# Exploring an antibody interface with a REPA_OB_2 domain

The target is a REPA_OB_2 domain-containing protein from Spiruromorpha, and this sequence may represent just one domain.

Target: MSGEVVRPTSISQLLPNMKSVNLTFIVLDVGQSRRTPQGHDVRTIRVADPTGSVLMGVWNDVGDKICSGDIWRLRHHGHQLIKL

The binder is an antibody Fv, numbered sequentially along each chain.

Starting design: VH: DVQLQESGPSLVKPSQTLSLTCSVTGDSITFQLISWIRKFPGNRLEYMGYVFSPGIKNYNPSLKSRISITRDTSKNQYYLDLNSVTTEDTATYYCANNGLLYWGQGTLVTVSA VL: DIVLTQSPATLSVTPGNSVSLSCRASQSIDYKLHWYQQKSHESPRLLIKYTNQLESGIPSRFSGSGSGTDFTLSINSVETEDFGMYFCQQNSVSSRTFGGGTKLEIK

Predicted complex (target, then binder):
């Protein structure tokens, strides 16, 4: 066992700089992609769960795979997105 | 898979409220976003709106004063109410799930005196 | 509100030939353009999402392209089961609308 802790998270419980996030959400809207000065593509998505909604930034080719109406899970310190 | 079924009256009189139910069955669903869409005679489609939760809904601005979309999570049913109907509201009404992937079979509602 | 204009209204084609269907948006919608097929007496069926992402189970002869305001659905080597109505649909923050449709019919 790696000692890593995965904690269930609802949108209403999100705080800035959270290190351990296990969030399941539906995608409501997917925003326009834009290029950052560092050369990365980013887009803003609006996501929801039963407790609320929030805007989330997604980077590079990950954003190309996210569509409105999909259900995704974000876990593993916020670095792993899994389509459900 | 998810199955959707529209139900409600097929005939409504002008000035009354059109009330339809979408019954959702299938896979266990933690989240459900349900949209209502209608097809007019002449094959034009109109997106009417969606509900995800009591605080997360979206209505077509042209219908905003007349439309209400609600849900009963215990029955896994979703409701469309359209107030003050006229003959121009005659259409086939569909419900559809997340991303409009699964659709009901549709129900024709005729508005006539 | 965003208006989607589909052209042509009707397209007649002999099976085996290829066709392209046009959808034009009244303002830029980036890549938020989706394509649906509706055959007689059936519910609409999602073909392509976000301009060019083919939905699972849709034959590869369907493809989509475009960006901004001009979008195209292409059907390579039309088959008899492809005849019916085709709708584009846009998805923006404040509204979602359908185009007027293109009827694909046998020549």
């Amino acid at each position: 066992m790696s000692g890593e802790v995965v904690r269930p998270t609802s949108i209403s419980q999100l705080l800035p700089n959270m290190k351990s996030v296990n969030l399941t959400f539906i995608v409501l809207d997917v925003g326009q992609s834009r290029r950052t000065p560092q050369g990365h593509d980013v887009r803003t998505i609006r996501v929801a769960d039963p407790t609320g909604s929030v805007l989330m930034g997604v980077w590079n080719d990950v954003g190309d795979k996210i569509c409105s109406g999909d259900i995704w899970r974000l876990r593993h310190h916020g670095h792993q997105l899994i389509k459900l | 898979d998810v199955q959707l079924q529209e139900s409600g009256p097929s005939l409504v009189k002008p000035s009354q409220t059109l009330s339809l139910t979408c019954s959702v069955t299938g896979d266990s669903i933690t989240f459900q976003l349900i949209s209502w869409i209608r097809k007019f005679p002449g094959n034009r489609l109109e997106y009417m709106g969606y509900v995800f939760s009591p605080g997360i809904k979206n209505y077509n601005p042209s219908l905003k004063s007349r439309i209400s979309i609600t849900r009963d999570t215990s029955k896994n049913q979703y409701y469309l109410d359209l107030n003050s109907v006229t003959t121009e509201d005659t259409a086939t009404y569909y419900c559809a799930n997340n991303g409009l992937l699964y659709w009901g079979q549709g129900t024709l509602v005729t508005v006539s005196a | 509100d965003i208006v989607l204009t589909q052209s042509p209204a009707t397209l007649s084609v002999t099976p085996g030939n290829s066709v392209s269907l046009s959808c034009r948006a009244s303002q830029s919608i980036d890549y938020k353009l989706h394509w649906y097929q509706q055959k007689s007496h059936e519910s609409p069926r999602l073909l392509i999402k976000y301009t060019n992402q083919l939905e699972s189970g849709i034959p590869s002869r369907f493809s989509g392209s475009g960006s901004g305001t001009d979008f195209t659905l292409s059907i390579n080597s039309v088959e008899t089961e492809d005849f019916g109505m085709y709708f584009c649909q846009q998805n923006s923050v404040s509204s979602r609308t359908f185009g007027g449709g293109t009827k694909l019919e046998i020549k």

The site spans target strands carrying Thr24 to Val30 and Ala48, nearby loops, and the stretch from Gly63 to Ile71. All structures and binding outcomes here come from computation, not measurement. Each mutant is built from and compared with the running best, initially the starting design.

## The CDR loops of both chains

What does heavy-chain F52H do in CDR-H2, where Phe52 rests on target Ile26, Ala48 and Asp49? The mutant is a poorer predicted binder. His52 keeps Ala48 and hydrogen-bonds to the Asp49 backbone, but leaves Ile26. A polar ring probably suits this greasy patch less well.

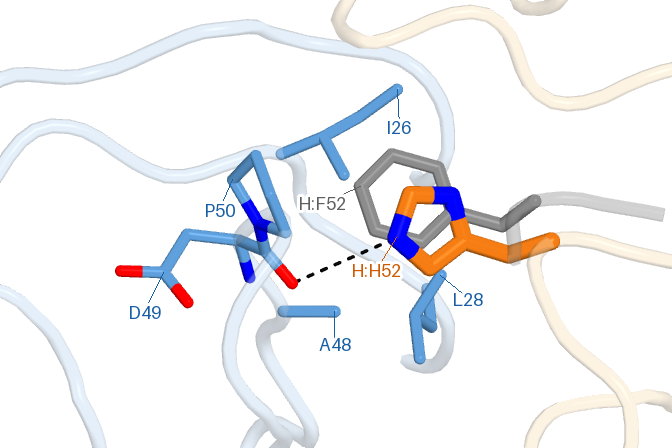
Heavy-chain F52H near target Ile26, Ala48 and Asp49, with the old side chain gray, the new one orange and target residues blue. Throughout, dashed lines are the polar contacts of just the one model drawn; some don't hold up in repeat predictions, and the text doesn't count them.

Neither light-chain Asp30 in CDR-L1 nor Ser92 in CDR-L3 has a steady target contact, so what follows from D30K with S92A? Predicted binding is about the same, and the pair is dropped. Lys30 forms salt bridges with target Asp41 and Asp64, while Ala92 grazes Val30. Repulsion from target Arg43 may offset the lysine's attractions.

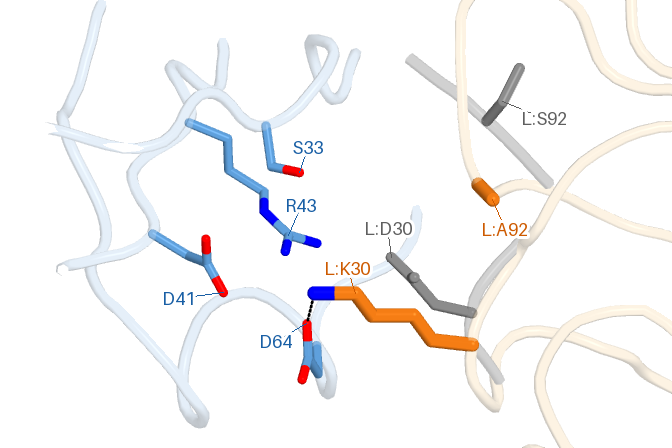
Light-chain D30K and S92A near target Asp41, Arg43 and Asp64, with the old binder overlaid on the new pose.

Heavy-chain Phe31 in CDR-H1 covers target Thr24, Phe25, Ile26, Asp49 and Pro50, while Gly99 in CDR-H3 skims Ser68 and Gly69. How do F31I and G99N fare together? The prediction is level, so neither is kept. Ile31 trades Asp49 and Pro50 for Ile71, and Asn99 settles against Gly69. Gains and losses may balance.

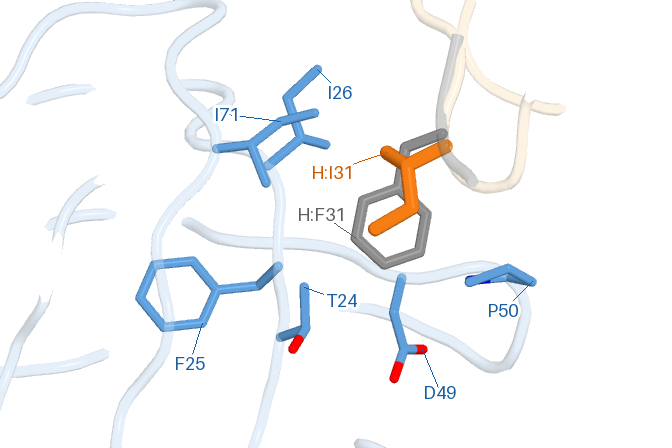
Heavy-chain F31I beside target Thr24, Phe25, Ile26 and Ile71.

What about light-chain D30N with K32T, replacing the unengaged Asp30 and a lysine that brushes target Val30? Predicted binding hardly moves, and the running best stands. Asn30 hydrogen-bonds to target Asp64 and Thr32 meets Cys67, but such contacts may only repay the cost of displacing water.

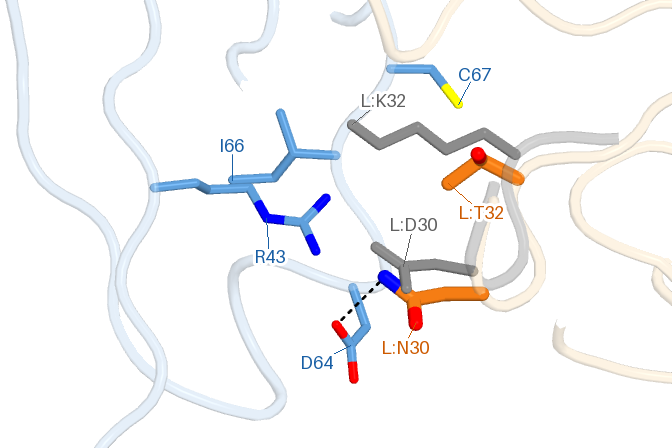
Light-chain D30N and K32T near target Asp64 and Cys67, with the old binder overlaid on the new pose.

## The heavy chain beside target Ile26

Heavy-chain Leu33 in CDR-H1 lies against target Ile26, and Tyr50 in CDR-H2 just reaches Leu28. What happens with L33I plus Y50K? This mutant comes out far behind in the prediction. No reliable bound arrangement emerges, so contacts cannot explain the drop. A charge beside hydrophobic Leu28 could be costly, but the swaps are not separated here.

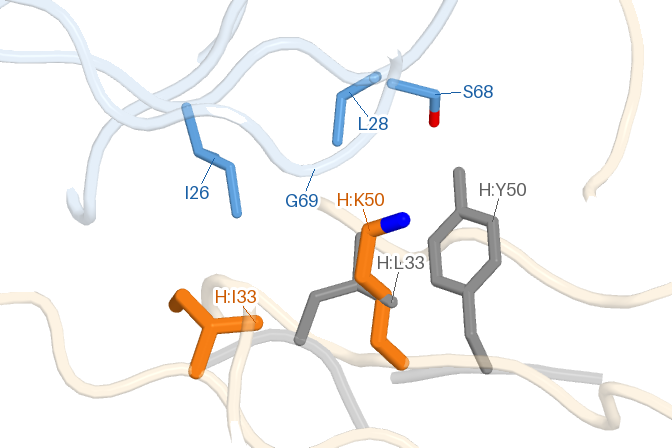
Heavy-chain L33I and Y50K near target Ile26 and Leu28.

How does heavy-chain L33P alone affect that leucine's meeting with target Ile26? It gives a poorer predicted binder. Pro33 still touches Ile26, but heavy-chain Phe31 loses target Thr24 and Phe25. The changed shape at position 33 may shift the loop.

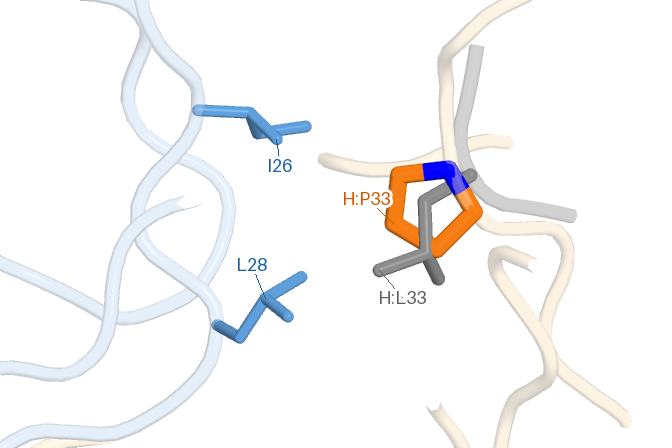
Heavy-chain L33P beside target Ile26 and Leu28.

## The light chain near target Asp64 and Cys67

Light-chain Lys32 only brushes target Val30, so what does K32R change? The mutant roughly ties in the prediction and is set aside. Arg32 leans on target Val30 and Cys67, and light-chain Val93 gains contacts with Val30 and Gly31. Positive charge close to target Arg43 may cancel the benefit.

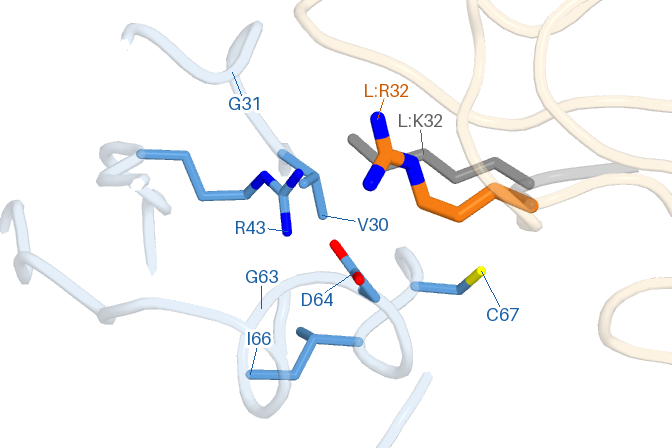
Light-chain K32R near target Val30, Arg43 and Cys67, with the old binder overlaid on the new pose.

Light-chain Tyr50 in CDR-L2 sits on target Cys67, while Arg96 in CDR-L3 forms a salt bridge with Asp29 and a hydrogen bond to the Leu28 backbone. What do Y50L and R96L do together? The mutant is a better predicted binder and becomes the running best. Leu50 touches target Lys65 and Cys67, whereas Leu96 has no lasting contact. Leucine may fit better at 50, or burying Arg96 may have cost more than its bonds returned; neither swap can claim the gain alone.

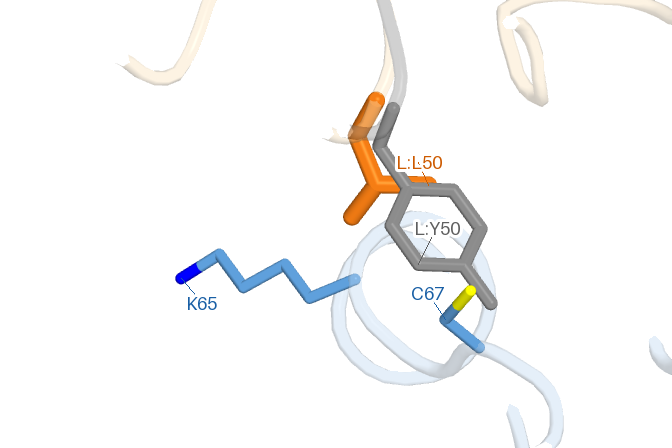
Light-chain Y50L near target Lys65 and Cys67, with the old binder overlaid on the new pose.

With light-chain Leu50 now against target Lys65 and Cys67, how does L50F compare? It comes out behind in the prediction. Phe50 keeps Cys67 but exchanges Lys65 for Val30, suggesting that a broad, rigid ring fits less comfortably than leucine.

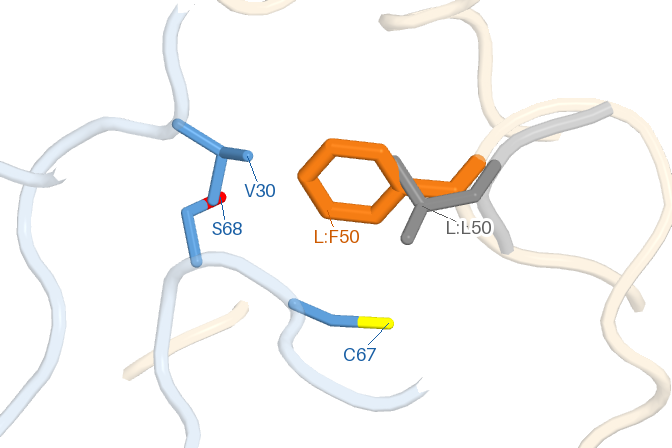
Light-chain L50F near target Val30 and Cys67, with the old binder overlaid on the new pose.

Light-chain Asp30 still has no steady partner, so what does D30S do? This mutant comes out ahead in the prediction and is the new running best. Ser30 nestles against target Asp64, while heavy-chain Tyr50 gains a hydrogen bond to Asp29. Removing an acid near Asp64 plausibly helps, though lysine and asparagine did that too without a gain. Serine's small size may matter, but those mutants also had other swaps and a different background.

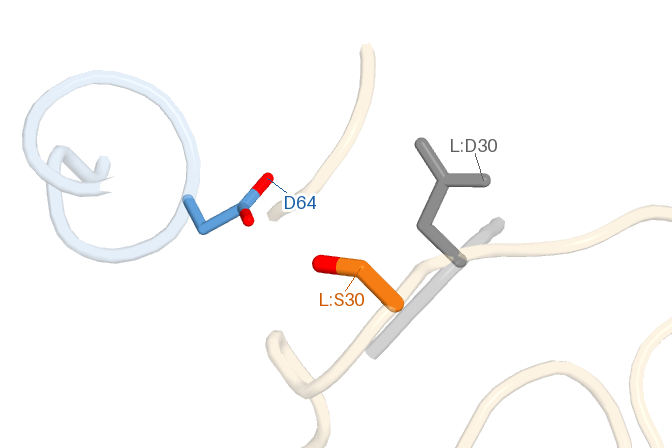
Light-chain D30S beside target Asp64.

What if light-chain S30D and L50Y restore the original residues where serine touches target Asp64 and leucine touches Cys67? The result is a much poorer predicted binder. Asp30 lies against target Gln32 instead, and light-chain Tyr50 keeps Cys67 while bonding to the Ser68 backbone. Heavy-chain Tyr50 loses its hydrogen bonds to target Asp29 and Arg46, suggesting that the pair disturbs how the whole Fv sits.

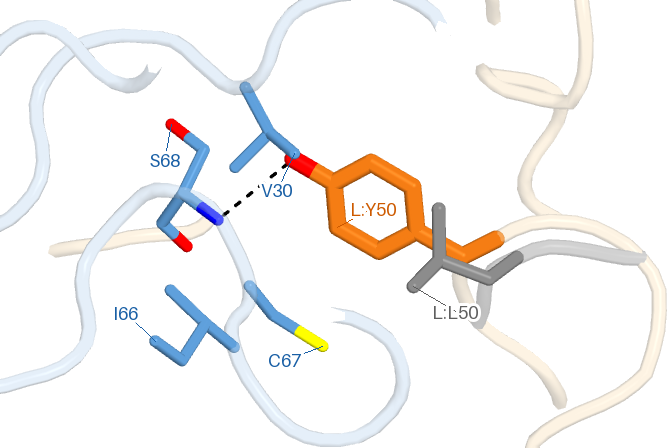
Light-chain L50Y near target Cys67 and Ser68, with the old binder overlaid on the new pose.

## The target's strands and neighbouring loops

Heavy-chain Phe31 now reaches target Ile71 as well as its earlier patch, and light-chain Val93 in CDR-L3 rests on Gln32. What follows from heavy-chain F31V with light-chain V93S? The mutant falls far behind in the prediction. Val31 makes no stable contact, Ser93 merely grazes target Val30, and light-chain Gln27 loses its hydrogen bond to Gln32. Both swaps shrink a hydrophobic side chain, so either could contribute.

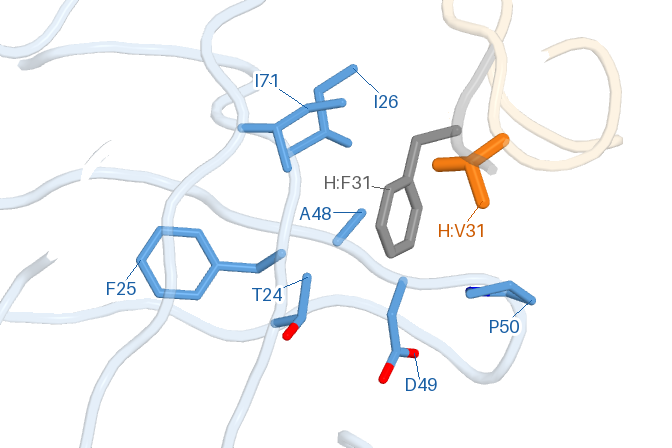
Heavy-chain F31V near target Thr24, Phe25, Ile26 and Pro50.

How does light-chain V93G alone fare, given that valine's contact with target Gln32? It is a poorer predicted binder. Gly93 only skims target Val30, and light-chain Gln27 again loses its bond to Gln32. The valine probably helps hold this edge of the interface together.

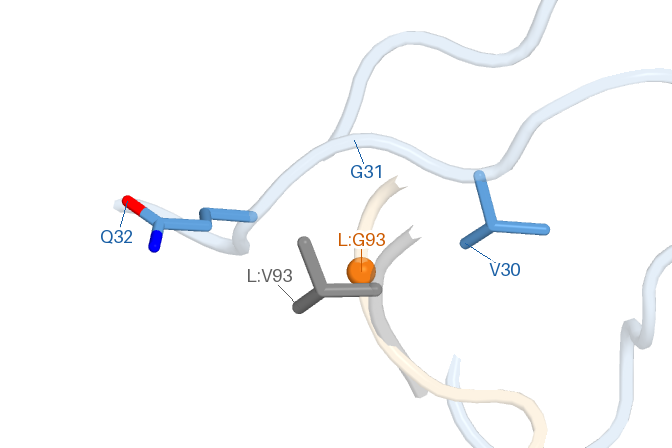
Light-chain V93G near target Val30, Gly31 and Gln32.

What does heavy-chain F31M do on the patch of target Thr24, Phe25, Ile26, Asp49, Pro50 and Ile71? Predicted binding is essentially unchanged, and Phe31 stays. Met31 reaches all the same residues, suggesting that hydrophobic bulk matters more here than an aromatic ring.

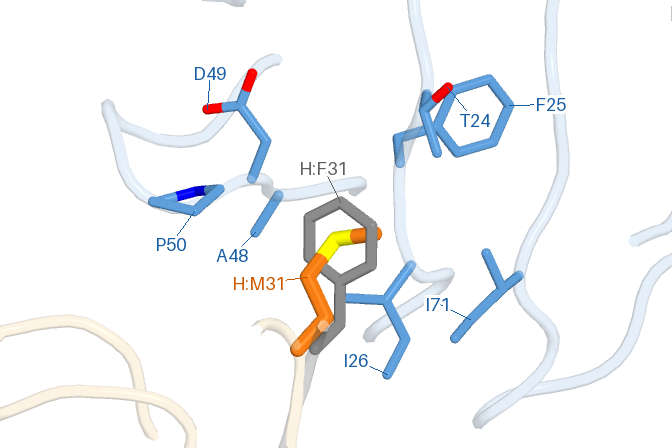
Heavy-chain F31M near target Phe25, Ile26, Pro50 and Ile71.

Heavy-chain Leu33 still lies on target Ile26, so what does L33I do by itself? The mutant comes out behind in the prediction. Ile33 also touches Ile26, leaving the loss unexplained by contacts. Like proline, isoleucine is bulky near the backbone and may seat the loop differently.

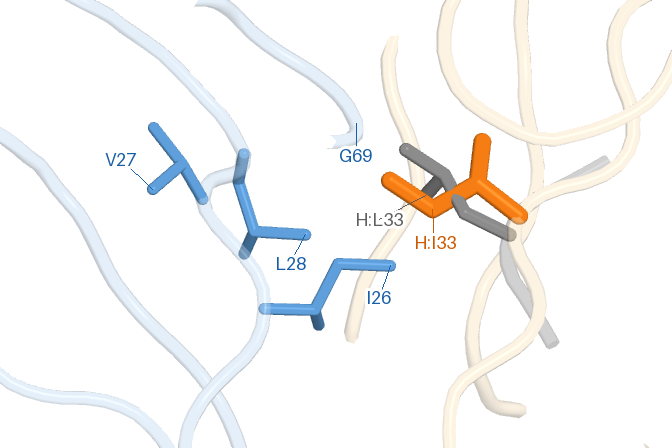
Heavy-chain L33I near target Ile26 and Leu28.

Light-chain Leu50 touches target Cys67, and Ser92 brushes Val30 and Gly31. How do L50Y and S92K fare? Together they make a far poorer predicted binder. Light-chain Tyr50 keeps Cys67 and hydrogen-bonds to target Asp70, while Lys92 scarcely reaches Val30. Heavy-chain contacts with target Asp29 and Gly52 are lost, as is the light-chain Gln27 bond to Gln32. This fits a poor match for rings at light-chain 50, although the lysine may share the blame.

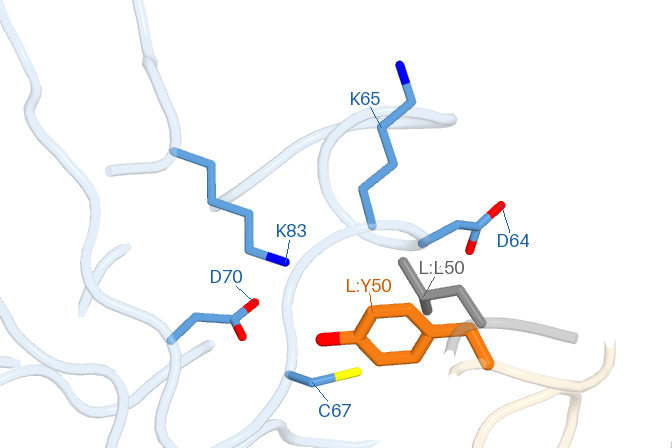
Light-chain L50Y near target Cys67 and Asp70.

Heavy-chain Ile56 in CDR-H2 spans target Leu28, Ala48, Gly52 and Ser53, so what does I56L change? The prediction is about even, and the swap is not kept. Leu56 retains only Leu28 and Ser53, which may be enough hydrophobic cover here.

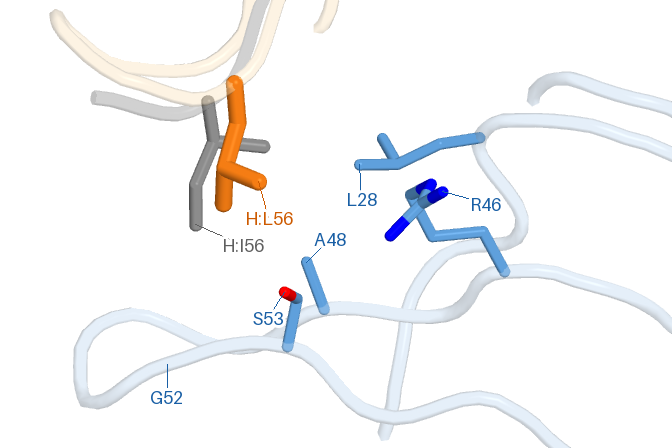
Heavy-chain I56L near target Leu28, Ala48, Gly52 and Ser53.

## What this target wants

The overall best carries light-chain D30S, Y50L and R96L. It is a far better predicted binder than the start, with a moderately confident modelled interface.

Final design: VH: DVQLQESGPSLVKPSQTLSLTCSVTGDSITFQLISWIRKFPGNRLEYMGYVFSPGIKNYNPSLKSRISITRDTSKNQYYLDLNSVTTEDTATYYCANNGLLYWGQGTLVTVSA VL: DIVLTQSPATLSVTPGNSVSLSCRASQSISYKLHWYQQKSHESPRLLIKLTNQLESGIPSRFSGSGSGTDFTLSINSVETEDFGMYFCQQNSVSSLTFGGGTKLEIK

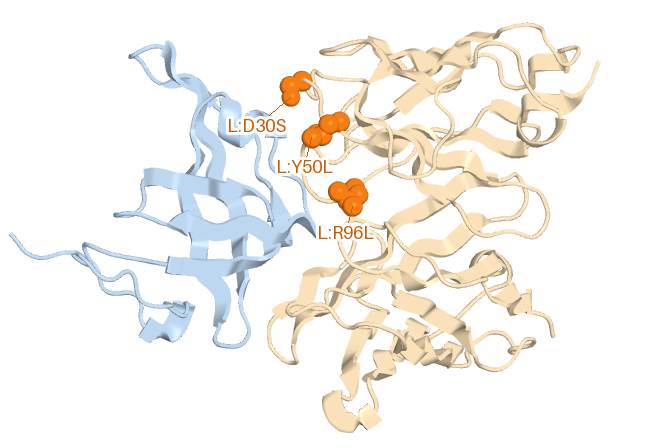
The final complex, with the target pale blue, the binder pale orange and side chains that differ from the start as orange spheres.

On the heavy chain, the predictions favor hydrophobic cover for the target surface around Ile26, Leu28 and Ala48: phenylalanine or methionine at 31, leucine at 33, phenylalanine at 52, and isoleucine or leucine at 56. Heavy-chain Tyr50 adds modelled hydrogen bonds to target Asp29 and Arg46.

On the light chain, they favor small, neutral serine at 30 beside target Asp64, leucine at 50 against Cys67, and valine at 93 against Gln32. Leu96 comes along with Leu50, and its own contribution is unknown.

They argue against proline or isoleucine at heavy-chain 33, histidine at heavy-chain 52, and, on the light chain, aspartate at 30, aromatic rings at 50 and glycine at 93. An added salt bridge or hydrogen bond does not by itself promise better predicted binding; side-chain shape and preserved packing appear to matter more.